The binder covers a patch where nonpolar side chains from the target's helices and loops lie among charged ones, several of them arginines. The target is an Lsm C-terminal domain-containing protein from the TACK group, and the binder is a 65-residue minibinder that meets it with two helices.

Target sequence: MANIGRRMFFDELSKLLKKIVTAVTIDGKTYTGNLEGYDPESMSICLTNAKDEEAKTIPQIFFVSNTISKIYTTEKPFNLQGLANRLERIFPRMVKHYDDIGVIVVMDKVRINASGLLEGSGPIAERALRVYNEFIKEKSKA

Starting binder sequence: QLTLRDLRQEIRDAYRNFQEDLQEAKEDAGGGEPAPKAVASATEIFREMVKYLTRVYIESQLAAQ

Predicted structure:
Amino acid sequence: MANIGRRMFFDELSKLLKKIVTAVTIDGKTYTGNLEGYDPESMSICLTNAKDEEAKTIPQIFFVSNTISKIYTTEKPFNLQGLANRLERIFPRMVKHYDDIGVIVVMDKVRINASGLLEGSGPIAERALRVYNEFIKEKSKA
Amino acid sequence: QLTLRDLRQEIRDAYRNFQEDLQEAKEDAGGGEPAPKAVASATEIFREMVKYLTRVYIESQLAAQ
């Protein structure tokens, strides 16, 4: 039987995939990099483009078998509502935001999430993607 | 329930967006003639907006019956 609490734990952990996280080893050392993957049975994790405490770059590092005491992120959650508000200015009354699945739909045919364009092509999709790219560019400067 | 006046206002807003797109294309071209592809793209977006807004209005009228 899958433990509901354990499943919820890994659901939340999986949301950090491809995000920058800081992992702290049980001996107290810290590594910051992109969370590439994890194994829930062993609690092994993989970081890419990781930096140790001396800012030395490690292209890829695996932490095996419960060697991590904590994992955290300092990245702010992607502001999908902010993106939807930006799209609404260009596509008034044509934007739907489905917060529960993290998707924005423009004119019932173009789909966007935090990672960019999911579905759609042509000028409408290109325009929506341009708004997305401008939005992430502005947020990276804040 | 959308009224016809609401639809006309939404189409005017879409047309303003279209005009802004054309102005941006002109600025990207250094103030000269905007690129034909940019004009075609803005025109298609505007047409699709009008089609979408009109469909939503019609659906709103049918749901009210």

All structures and effects on binding here are computed predictions, not measurements. Changes are always in the binder, and residues numbered 89 or higher are the target's. The starting sequence serves as the best design so far until another surpasses it.

Q: Y52, on the binder's second helix, rests against the target's M94 and M107. Changing Y to R at position 52 would impair recognition of the target. True?

A: True, predicted recognition is greatly impaired. The binder is not placed reliably enough to read new contacts, but a charged side chain probably suits the two methionines poorly.

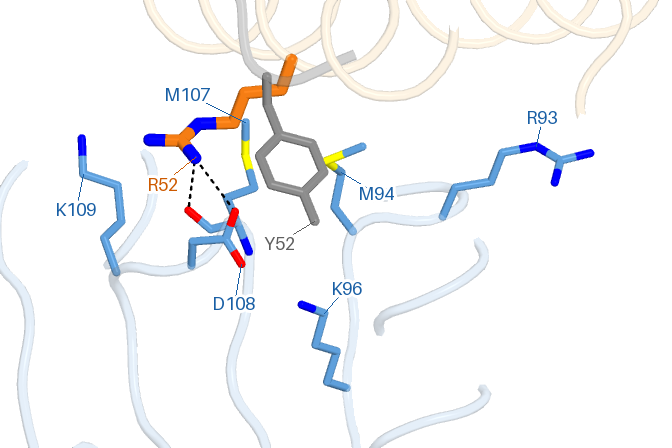
Y to R at position 52 is shown near target M94, M107 and D108, with the old side chain gray, the new one orange and target residues blue. Here and below, any dashes link polar atoms that lie close in one sampled model; only those that persist from model to model count as bonds in the text.

Q: How does Y to M at position 52, replacing the same ring against M94 and M107, alter the way the binder recognises the target?

A: Predicted recognition worsens, and the binding arrangement is uncertain. Methionine is nonpolar, but it may lack the broad, flat face this spot favors.

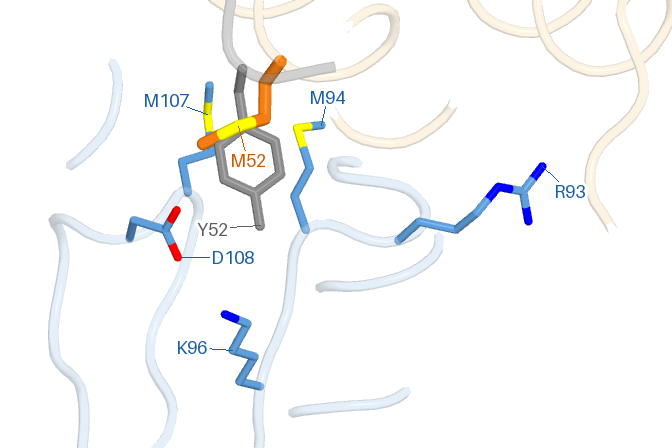
Y to M at position 52, near target M94 and M107.

Q: I45, on the second helix, lies against the target's P123, I124 and R127. Should I to K at position 45 be avoided?

A: Yes, predicted binding drops sharply. No dependable picture of the complex emerges, though burying a positive charge near R127 is likely costly.

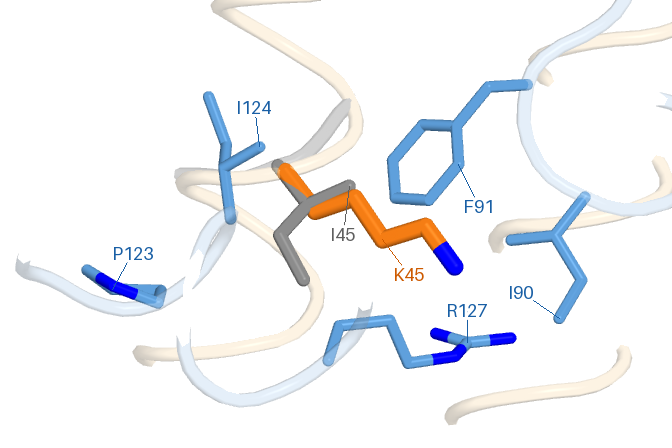
I to K at position 45, overlaid on the earlier design's pose, near target P123, I124 and R127.

Q: E24, on the first helix, only grazes the target's R130. Does E to V at position 24 damage binding?

A: It doesn't; modelled binding is about the same, and the change is not kept. Valine makes no lasting contact, and there seems to be little to lose here in this design.

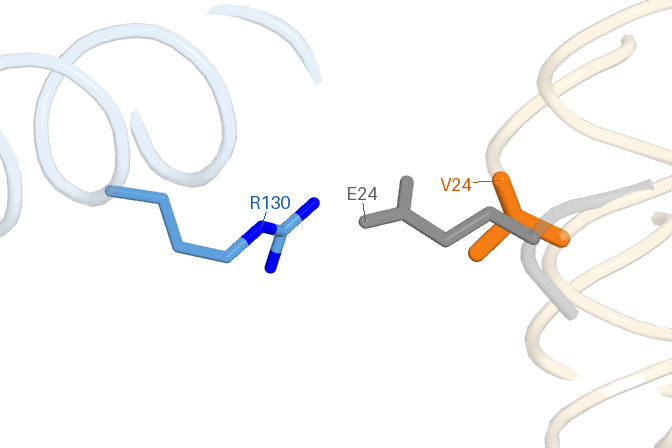
E to V at position 24, near target R130.

Q: Changing E to K at position 24, reversing the charge that skims R130, would impair recognition. True?

A: Not true; predicted recognition stays roughly steady, and E24 is retained. Lysine finds no consistent partner, which may be why its charge is tolerated. Elsewhere, the binder's D13 gains a salt bridge to R93, with no evident net benefit.

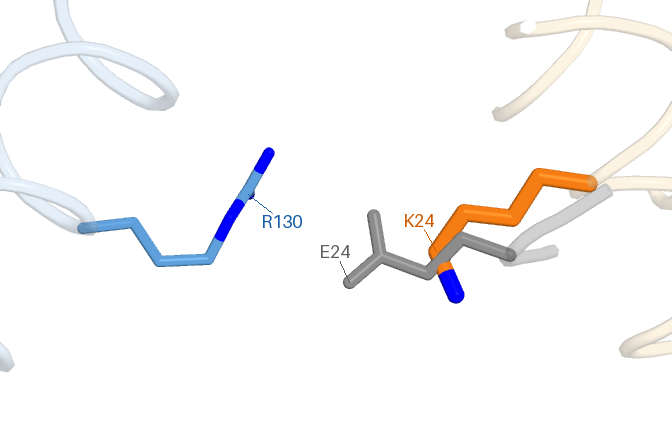
E to K at position 24, near target R130.

Q: On the second helix, S41 touches the target's P123, while M49 meets F91 and M94. How do S to L at position 41 and M to Y at position 49 together alter recognition?

A: Predicted recognition becomes much worse, leaving the binder's placement in doubt. A rigid tyrosine may not fit where flexible methionine does, but either change could be responsible.

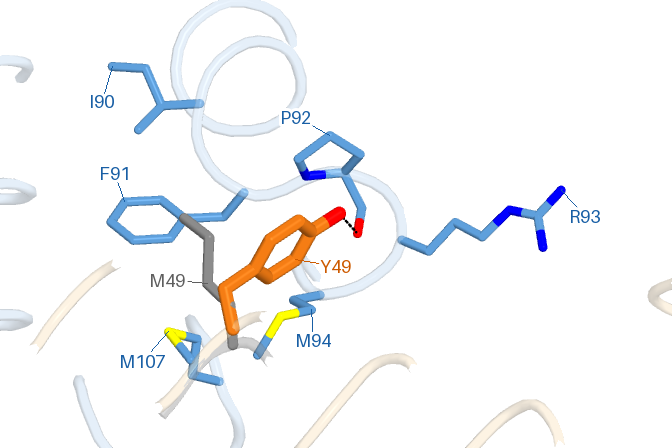
M to Y at position 49, near target F91, M94 and M107.

Q: Should I to W at position 45, enlarging the side chain that meets P123, I124 and R127, be avoided?

A: Yes, computed binding falls steeply, with no trustworthy contacts to inspect. Taken with the lysine result, this suggests a site that needs a side chain both nonpolar and compact.

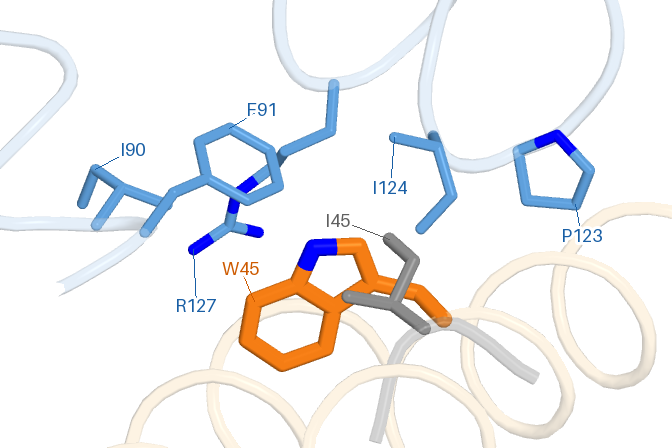
I to W at position 45, near target P123, I124 and R127.

Q: D21, on the first helix, forms a salt bridge with the target's R127. Does D to W at position 21 damage binding?

A: It doesn't; predicted binding improves. Tryptophan lies against both I90 and R127, although the binder's M49 loses touch with F91. Covering an isoleucine and an arginine with one broad ring plausibly gains more than the salt bridge supplies. This becomes the best design so far, and W21 carries forward.

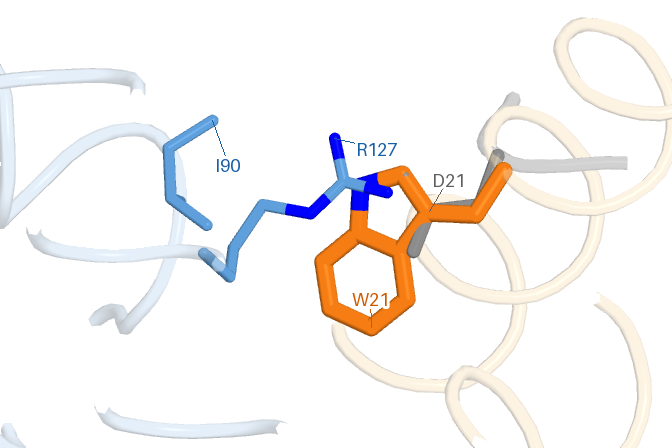
D to W at position 21, near target I90 and R127.

Q: E10, on the first helix, leans on the target's R93 and pairs with its charge, while Y52 now touches M94, M107 and D108. Changing E to W at position 10 and Y to R at position 52 would impair recognition. True?

A: True, modelled recognition suffers badly. W10 still touches R93 but has no salt bridge. R52 contacts both methionines and pairs with D108, while the binder's R55 loses its own bridge to D108. R52 is harmful alone in the starting design, so it is a likely cause, though W10 may contribute.

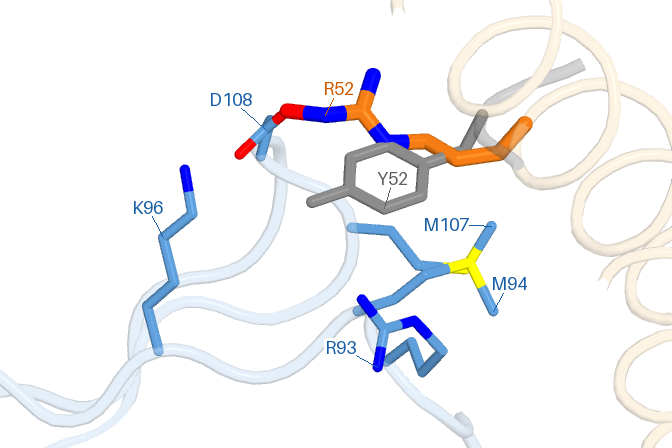
Y to R at position 52, near target M94, M107 and D108.

Q: The binder's M49 now sits against M94 and M107. How does M to I at position 49 alter recognition?

A: Predicted recognition worsens greatly, and the complex cannot be modelled with confidence. Both residues are nonpolar, so shape probably matters: isoleucine branches near the backbone and lacks methionine's flexible reach.

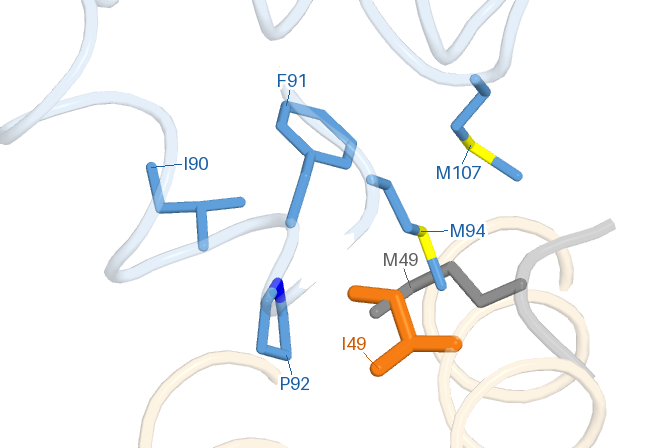
M to I at position 49, near target F91, M94 and M107.

Q: E44, on the second helix, touches P123, and M49 contacts the target's two methionines. Should E to L at position 44 with M to Y at position 49 be avoided?

A: Yes, expected binding drops a long way, and the new contacts are unresolved. Both pairs containing Y49 fare poorly, which casts suspicion on tyrosine without isolating its effect.

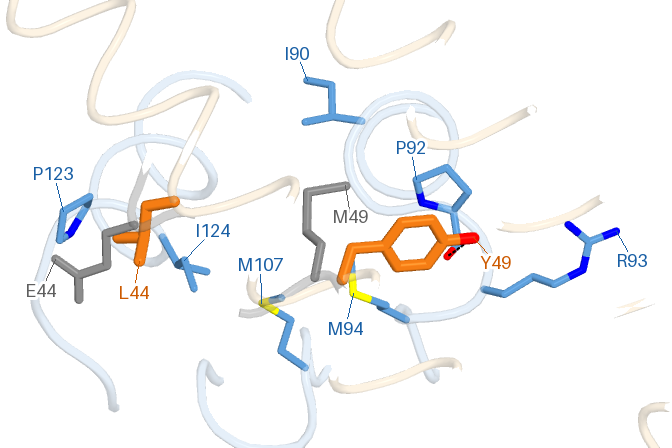
M to Y at position 49 and E to L at position 44, near target M94, M107 and P123.

Q: The binder's Y52 contacts M94, M107 and D108. Does Y to F at position 52, removing only a hydroxyl, damage binding?

A: It does; predicted binding suffers. Phenylalanine touches the same residues, so the contacts do not explain the loss. The hydroxyl may help at the polar edge near D108.

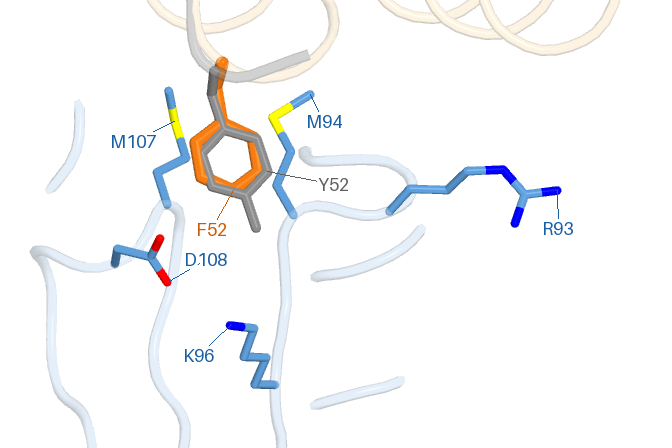
Y to F at position 52, near target M94, M107 and D108.

Q: In the best design so far, E24 forms salt bridges with the target's R127 and R130. Changing E to H at position 24 would impair recognition. True?

A: True, predicted recognition is impaired. Histidine holds no stable contact, though the binder's M49 regains F91. Unlike in the starting design, glutamate here has salt bridges to lose, which probably explains why replacing it now matters.

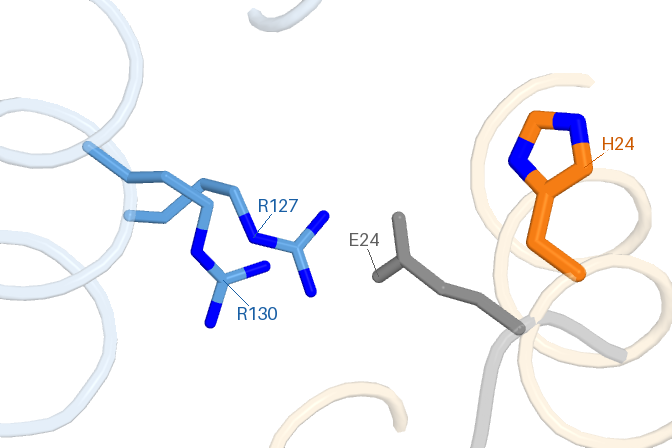
E to H at position 24, near target R127 and R130.

Q: The binder's E10 pairs with R93, and its S41 touches P123. How do E to D at position 10 and S to D at position 41 together alter recognition?

A: Predicted recognition improves, and both changes enter the best design so far. D10 keeps the contact and salt bridge with R93. D41 still touches P123 but lies near the like-charged E126, and the binder's I45 loses contact with R127. These contacts offer no clear reason for the gain, and neither change can be credited alone.

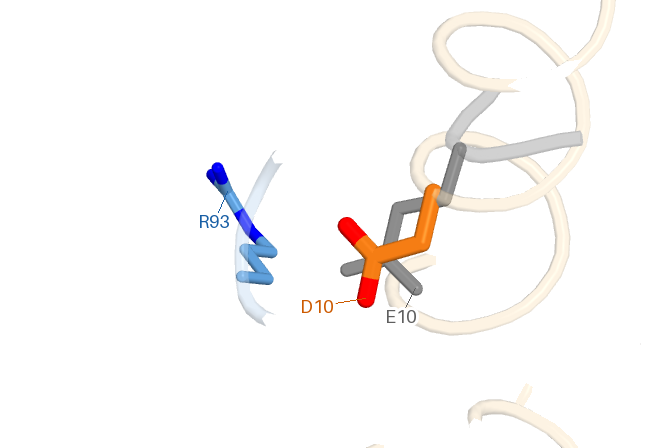
E to D at position 10, near target R93.

Q: N17, on the first helix, hydrogen-bonds to the target's backbone at R89 and I90. Should N to V at position 17 be avoided?

A: No, it boosts predicted binding. Valine gives up those hydrogen bonds and nestles against I90 and P92, whose nonpolar surfaces likely suit a small hydrophobic partner. V17 joins the best design so far.

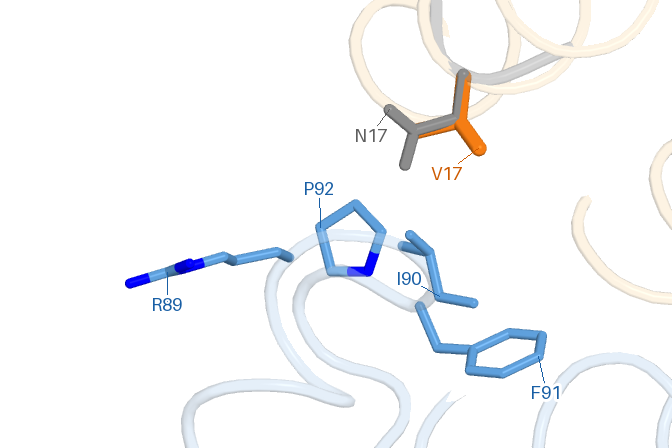
N to V at position 17, near target R89, I90 and P92.

Q: Does V to F at position 17, enlarging the residue against I90 and P92, damage binding?

A: It does; computed binding suffers heavily, so V17 stays. Phenylalanine reaches R89 as well as I90 and P92, but its bulk may keep the helix from seating closely.

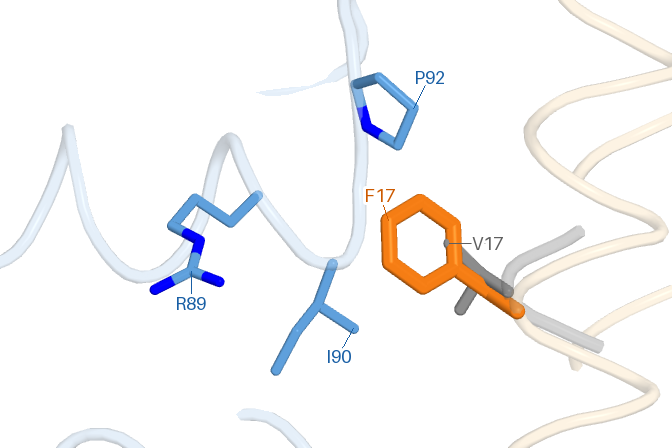
V to F at position 17, near target R89, I90 and P92.

Q: The binder's Y52 rests on M94 and M107. Changing Y to N at position 52 would impair recognition. True?

A: True, predicted recognition is far poorer. Asparagine touches M94 but no longer M107, and is probably too short and polar to cover both.

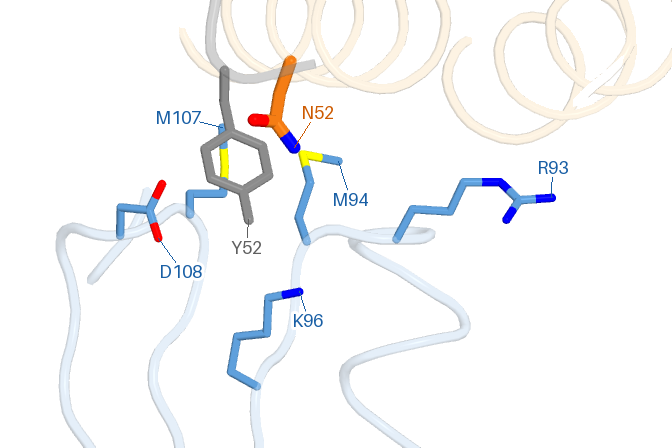
Y to N at position 52, near target M94 and M107.

The best design overall carries D10, V17, W21 and D41. Its interface is modelled with confidence, and it is predicted to bind far better than the start.

Final binder sequence: QLTLRDLRQDIRDAYRVFQEWLQEAKEDAGGGEPAPKAVADATEIFREMVKYLTRVYIESQLAAQ

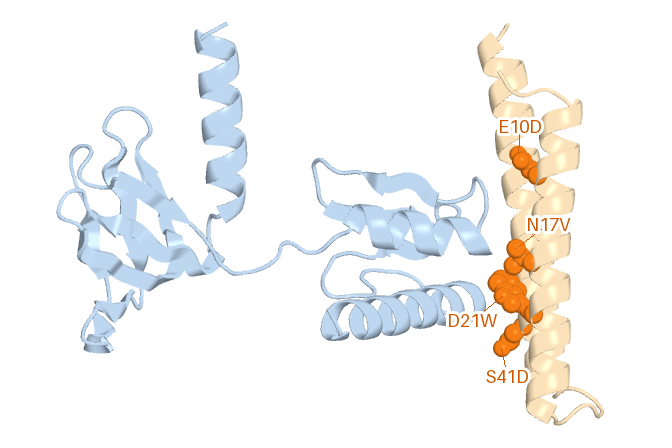
The final complex, with the target pale blue, the binder pale orange and side chains that differ from the start as orange spheres.

Against this target, the predictions favor a closely fitted, largely nonpolar core on the binder's second helix: compact I45 against P123 and I124, flexible M49 among F91, M94 and M107, and Y52, hydroxyl included, over the two methionines. On the first helix, they favor a small nonpolar residue at position 17 and a broad aromatic one at position 21, both meeting the target's I90.

Around that core, the favored design pairs charges: binder D10 with R93, E24 with R127 and R130, E48 with K109, and R55 with D108. The last two are not tested directly, and D10 and D41 are supported only as a pair. The predictions argue against charge or great bulk at position 45, a large ring at position 17, replacing M49 or Y52, and removing E24 once its salt bridges have formed.